# Tuning a nanobody against a bacterial histidine kinase

Our target is a bacterial histidine kinase, possibly just one domain of it: MGRILAVDDEPDMLTLIKMIVEGYSDHQVTTTNNPMEVAELLTKERFDLIITDLKMPGMDGMELLELVKKYENDSLVLMLTAFGSMASAEEAVAKGAFDYISKPFRKEQLLLAIDKAMRWREMALQIKELQGKLEKE

Here is our starting nanobody, numbered sequentially along the chain: QVQLQESGGGLVQAGGSLRLSCAASGTTSDELVHGWYRQAPGKERELVAGILHDIKTSYADSVKSRFTISRDNAKNTVYLQMNSLKPEDTAVYYCAAVDEEWVYFLYWGQGTQVTVSS

All the structures and binding effects we discuss are computed, and none is measured.

## K56R, E101N and W102V

The K56R, E101N, W102V mutant is built from the starting design, our first incumbent. It is predicted to be much the weaker binder.

Look at what the original residues do. In CDR2, K56 hydrogen-bonds to the target's backbone at E22, G23 and S25. In CDR3, E101 forms a salt bridge with target R106, while W102 lies against target P104, F105 and R106. The mutant cannot be placed reliably on the target, so we cannot tell which substitution is responsible.

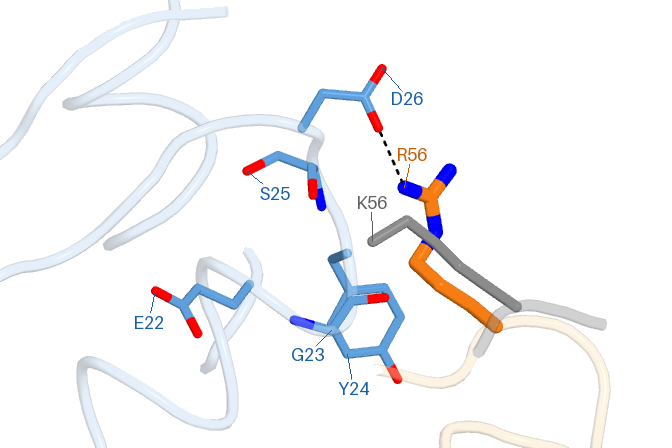
K56R near target E22, G23, Y24, S25 and D26, with the old side chain gray, the new one orange and the target's residues blue. Only one of the repeated predictions is pictured each time, with dashes for its possible hydrogen bonds; the description keeps to bonds found in a majority of the models.

## L52Y, H53G, S58N and Y104E

Our model estimates that L52Y, H53G, S58N and Y104E together boost binding.

In CDR2, L52 meets only target Y24, whereas the larger tyrosine also covers M19 and G23, plausibly burying more of that helix. G53 and N58 only graze the target. In CDR3, Y104 brushes target L16, and its glutamate replacement settles against target P104.

Elsewhere, binder E100 gains a salt bridge and a backbone hydrogen bond with target K107, and framework W108 hydrogen-bonds to target D12. Binder L47 leaves target K18, and K56 keeps its hydrogen bond only to G23. The credit belongs to the whole set, and this mutant becomes the incumbent.

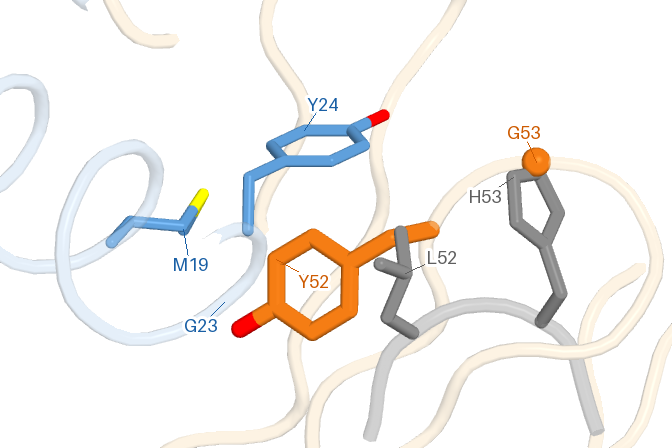
L52Y and H53G beside target M19, G23 and Y24.

## G35V, Y52T and K56T

Given G35V, Y52T and K56T, the mutant is expected to fall short of the incumbent in binding the target.

Valine at CDR1 position 35 reaches target T15 and M19, where glycine makes scant contact, and T56 preserves the hydrogen bond to G23. But T52 retains only target Y24, giving up M19 and G23, and framework Y37 also loses M19. New polar contacts appear, including a salt bridge from binder E31 to target K107, yet they apparently cannot repay the lost aromatic packing. We keep the incumbent.

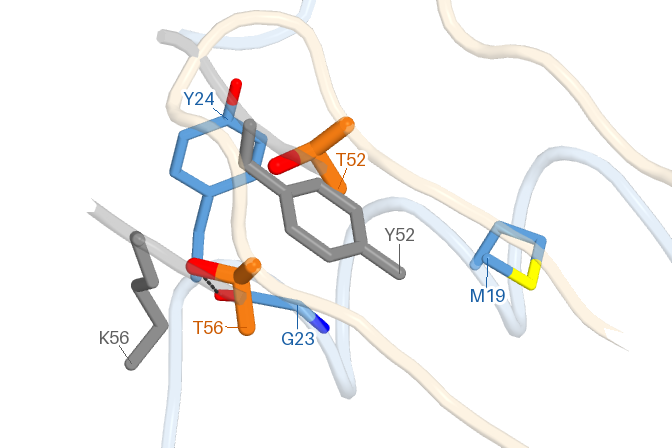
Y52T and K56T with target M19, G23 and Y24.

## V98W, E100Q and L106Y

We next assess V98W, E100Q and L106Y in CDR3; the mutant is predicted to underperform the incumbent badly.

In the incumbent, V98 and L106 both rest on target L16, with L106 also reaching D12 and T15. E100 hydrogen-bonds to target Y24 and pairs with K107. The mutant has no dependable docking arrangement. Aromatic rings may be too bulky here, and glutamine lacks the charge for a salt bridge.

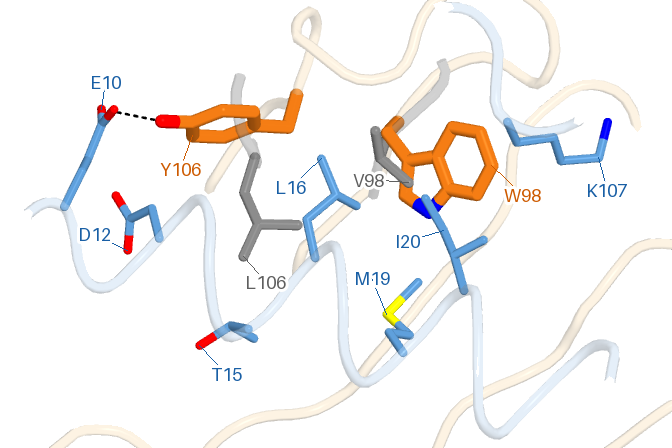
L106Y and V98W amid target E10, D12, T15, L16, M19, I20 and K107.

## V33P, K56H and E101L

Consider V33P, K56H and E101L. Relative to the incumbent, predicted affinity is sharply lowered.

V33, in CDR1, sits against target M19 and Y24, and K56 bonds to the G23 backbone. Binder E101 is attracted to target R106 but also lies near the like-charged E108. Proline might distort CDR1, and leucine removes both attraction and repulsion. With the mutant's placement uncertain, these remain guesses.

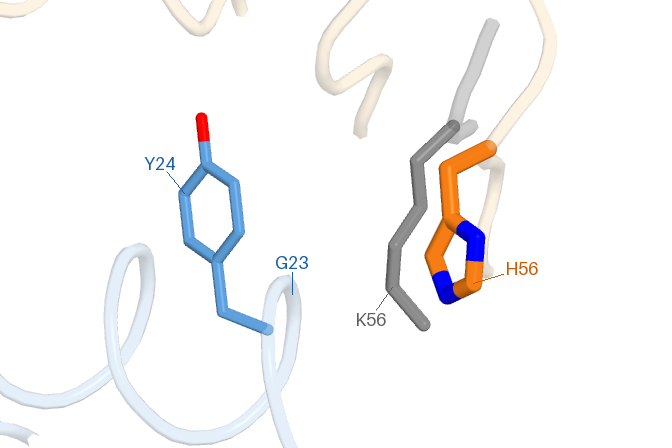
K56H next to target G23 and Y24.

## V98T, F105A and L106G

The V98T, F105A, L106G mutant is built from the same incumbent, and is computed to bind far more weakly.

All three original residues lie near target L16, although the binder's F105 hardly touches it. No trustworthy complex emerges for the mutant. Glycine removes the entire side chain that covers target D12, T15 and L16, and threonine brings a hydroxyl toward a greasy surface. Either could be costly.

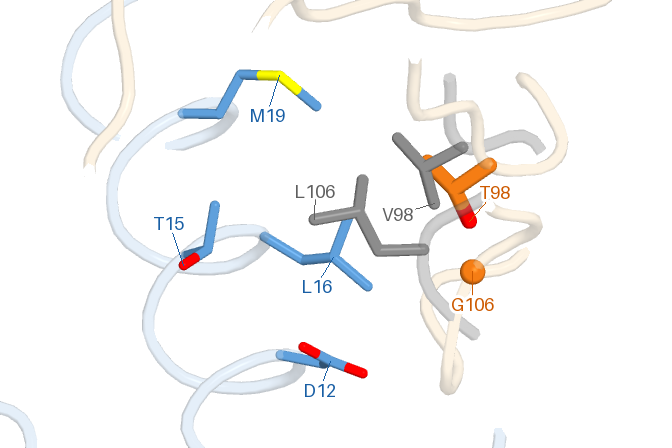
L106G and V98T opposite target D12, T15, L16 and M19.

## V33I, V103A and L106I

Our model estimates that V33I, V103A and L106I diminish binding.

These look like gentle substitutions, but each drops a hydrophobic partner on the target. I33 loses M19, A103 loses I20, and I106 loses L16. A103 keeps its backbone hydrogen bond to target F105, which needs no particular side chain. Binder W102 gains contact with target F105 and R106, while E100 loses its salt bridge. We can infer that shape matters on this helix, along with hydrophobicity. The incumbent stays.

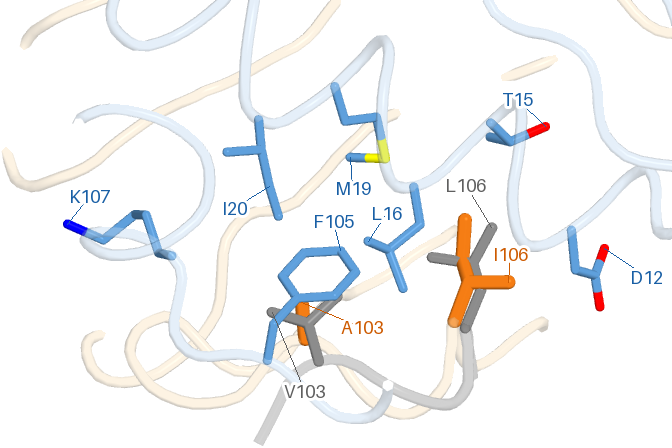
V103A and L106I with target D12, T15, L16, M19, I20, F105 and K107.

## G53A, N58R and V98N

Given G53A, N58R and V98N, the mutant's predicted binding falls well short of the incumbent's.

G53 skims target Y24, and N58 skims E22 and G23, so there seems little to lose in CDR2. V98, however, lies on target L16, where a polar amide may be poorly accommodated. Alanine could also restrict a backbone shape that glycine allows. The model cannot settle on a bound position, leaving the cause open.

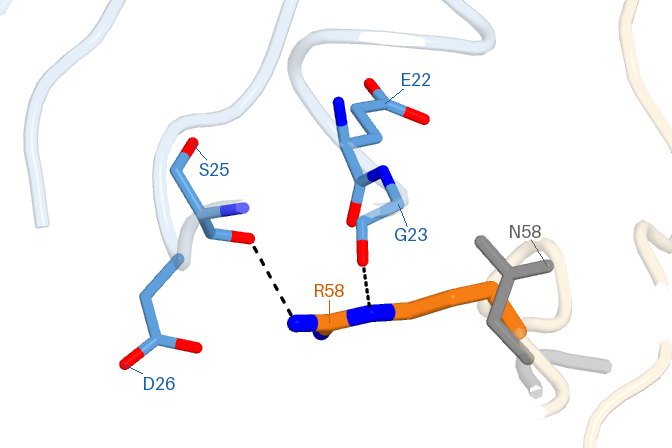
N58R near target E22, G23, S25 and D26.

## K56E, E104D and F105G

We assess K56E, E104D and F105G; in the model, this mutant binds far less well than the incumbent.

Here we do have a complex to inspect. E56 loses the hydrogen bond to target G23, as you might expect when a carboxylate replaces a hydrogen-bond donor. The nearby acidic target residue E22 may also repel it. D104 still meets target P104, G105 remains marginal at L16, and Y52 even gains a hydrogen bond to the M19 backbone. The contacts only partly explain so large a drop.

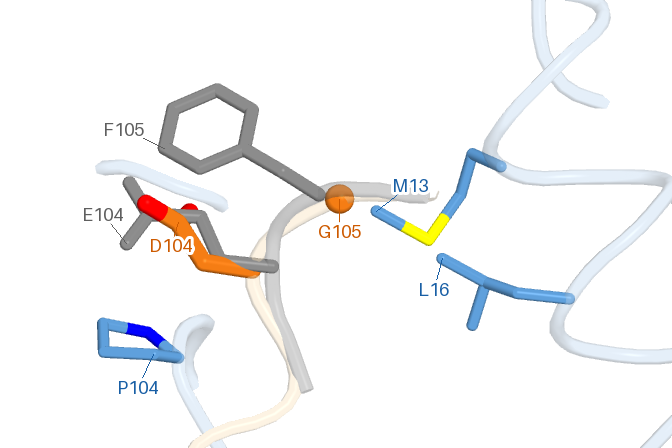
E104D and F105G alongside target M13, L16 and P104.

## Y52K, K56I and F105L

Consider Y52K, K56I and F105L. Computed affinity drops steeply relative to the incumbent.

Lysine replaces the ring spanning target M19, G23 and Y24 with a flexible, charged chain. Isoleucine has no side-chain donor for G23, and the binder's F105 has little contact to surrender. The mutant's binding geometry is unresolved, but disruption of the CDR2 contacts is a reasonable suspicion.

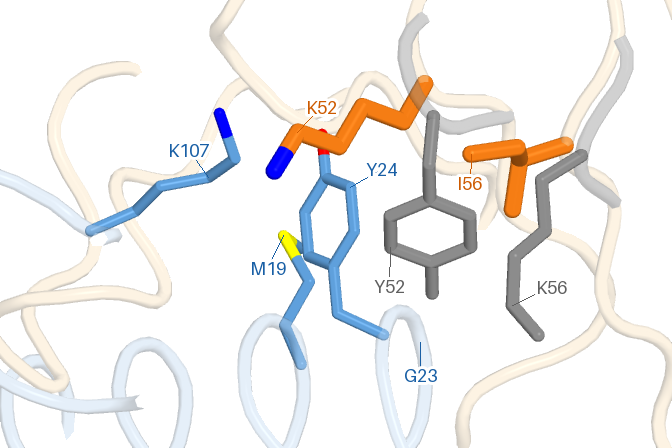
Y52K and K56I, with the mutant laid onto the earlier design's pose, near target M19, G23, Y24 and K107.

## V33Y, E100I and E101L

The V33Y, E100I, E101L mutant again comes from the incumbent, and is predicted to be by far the weaker of the two.

Both glutamates become hydrophobic, so neither can pair with the target's basic R106 and K107. Isoleucine also cannot reproduce E100's hydrogen bond to target Y24, and tyrosine may crowd the space V33 occupies beside M19. We get no credible complex with which to check these ideas.

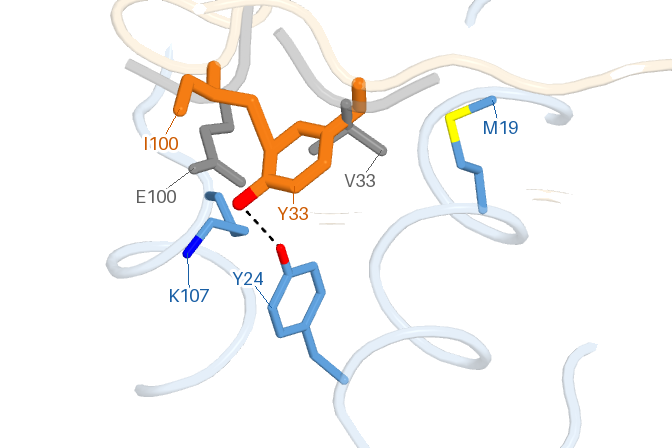
V33Y and E100I with target M19, Y24 and K107.

## K56R, V98A and W102D

Our model estimates that K56R, V98A and W102D strengthen binding.

R56 trades the hydrogen bond to target G23 for contact with Y24, whose ring can suit arginine's flat guanidinium group. A98 draws back from target L16, and D102 has only slight contact with target P104 and F105. Binder E101 now forms a salt bridge with K107.

Since packing is lost, the contacts don't fully explain the gain. Extra negative charge near the target's basic residues may help. Notice that K56R also appears in our first mutant, so its company or background evidently matters. This mutant is the new incumbent.

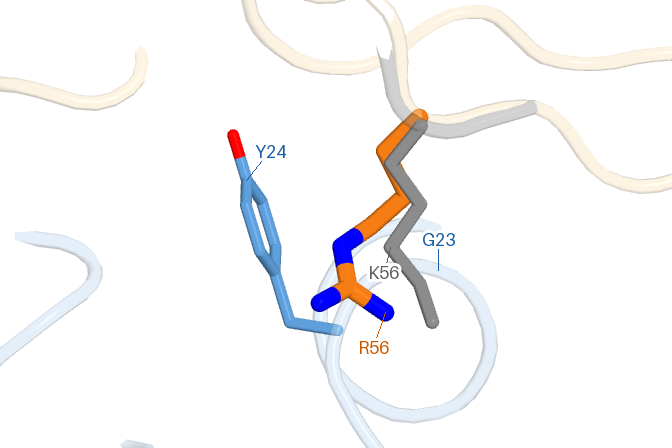
K56R beside target G23 and Y24.

## Y52E, N58K and E100N

Given Y52E, N58K and E100N, we expect binding far below that of the incumbent.

Position 58 is peripheral, but Y52 and E100 both engage target Y24. Glutamate at 52 brings charge to a largely nonpolar patch, while asparagine at 100 is shorter and cannot form the salt bridge to target K107. These are plausible costs, though the mutant yields no reliable structure with the target.

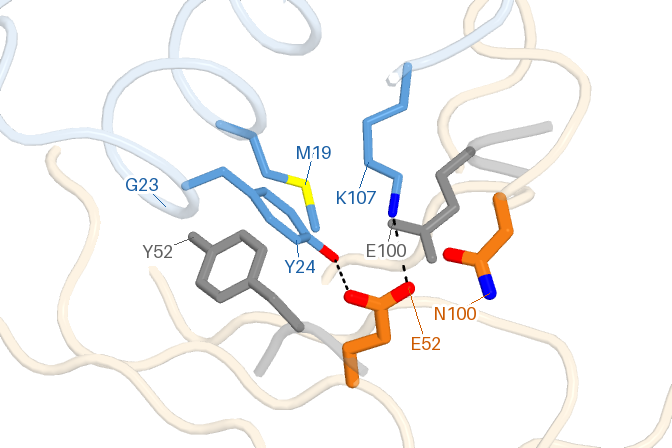
E100N and Y52E around target M19, G23, Y24 and K107.

## Y52T, E100Y, E104L and L106M

We assess Y52T, E100Y, E104L and L106M; the mutant is predicted to trail the incumbent by a wide margin.

Once more the ring at 52 and the charge at 100 disappear together. The residues resting on target P104 and on the D12, T15, L16 patch change as well. The model cannot dock this mutant convincingly, so we learn little about E104L or L106M individually.

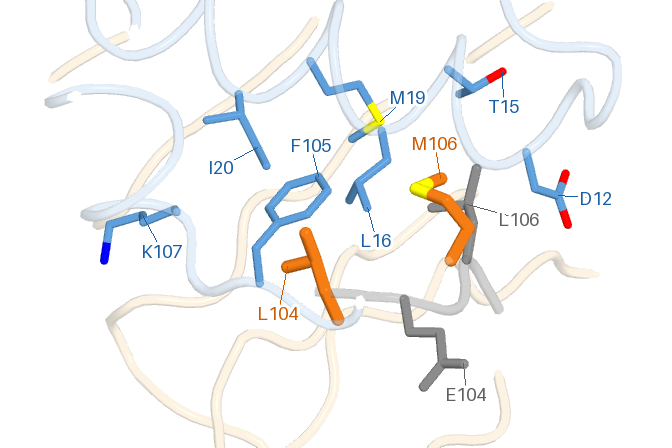
L106M and E104L with target D12, T15, L16, M19, I20, F105 and K107.

## V33M, E101N and F105K

Consider V33M, E101N and F105K. Relative to the incumbent, predicted affinity is raised.

M33 keeps target M19 and exchanges Y24 for I20, perhaps because a long, flexible side chain can follow this hydrophobic surface. Binder E100 now packs against Y24. N101 gives up the salt bridge to target K107 but also relieves the like-charge encounter with E108. K105, like the phenylalanine before it, scarcely meets target L16. We cannot divide the credit, and we carry all three forward.

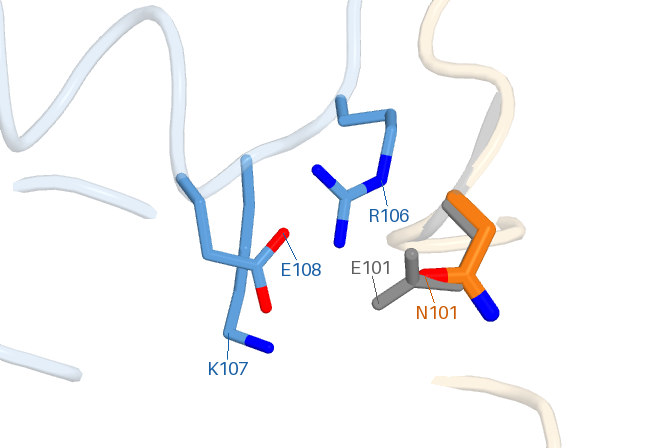
E101N near target R106, K107 and E108.

## What this target wants from a binder

That last mutant is the best overall, with a confidently modelled interface and far better predicted binding than the start. It carries V33M, L52Y, H53G, K56R, S58N, V98A, E101N, W102D, Y104E and F105K.

Here is its sequence: QVQLQESGGGLVQAGGSLRLSCAASGTTSDELMHGWYRQAPGKERELVAGIYGDIRTNYADSVKSRFTISRDNAKNTVYLQMNSLKPEDTAVYYCAAADENDVEKLYWGQGTQVTVSS

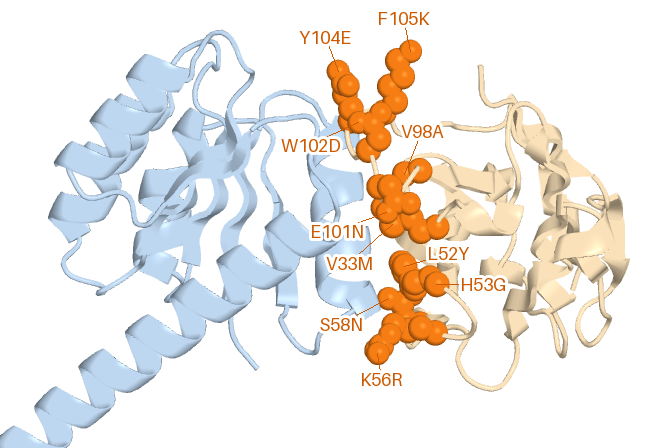
The whole final complex, with the target pale blue, the binder pale orange and side chains that differ from the start as orange spheres.

The predictions favor well-fitted hydrophobic coverage of the target's helix from D12 to Y24. That means methionine at binder position 33 for M19 and I20, tyrosine at 52 for M19, G23 and Y24, valine at 103 for L16 and I20, and leucine at 106 for D12, T15 and L16. Framework Y37 adds packing, and W108 hydrogen-bonds to target D12.

They also favor glutamate at 100, linking target Y24 and K107, and a basic residue at 56. Binder positions 102 and 104 accept acidic side chains beside target P104, while 101 and 105 look more forgiving.

What should we avoid? Every mutant that replaces Y52, E100, V103 or L106 is predicted to bind worse, as is every one with a bulky or polar residue at 98. Because substitutions always come in groups, these preferences remain inferences from the predictions.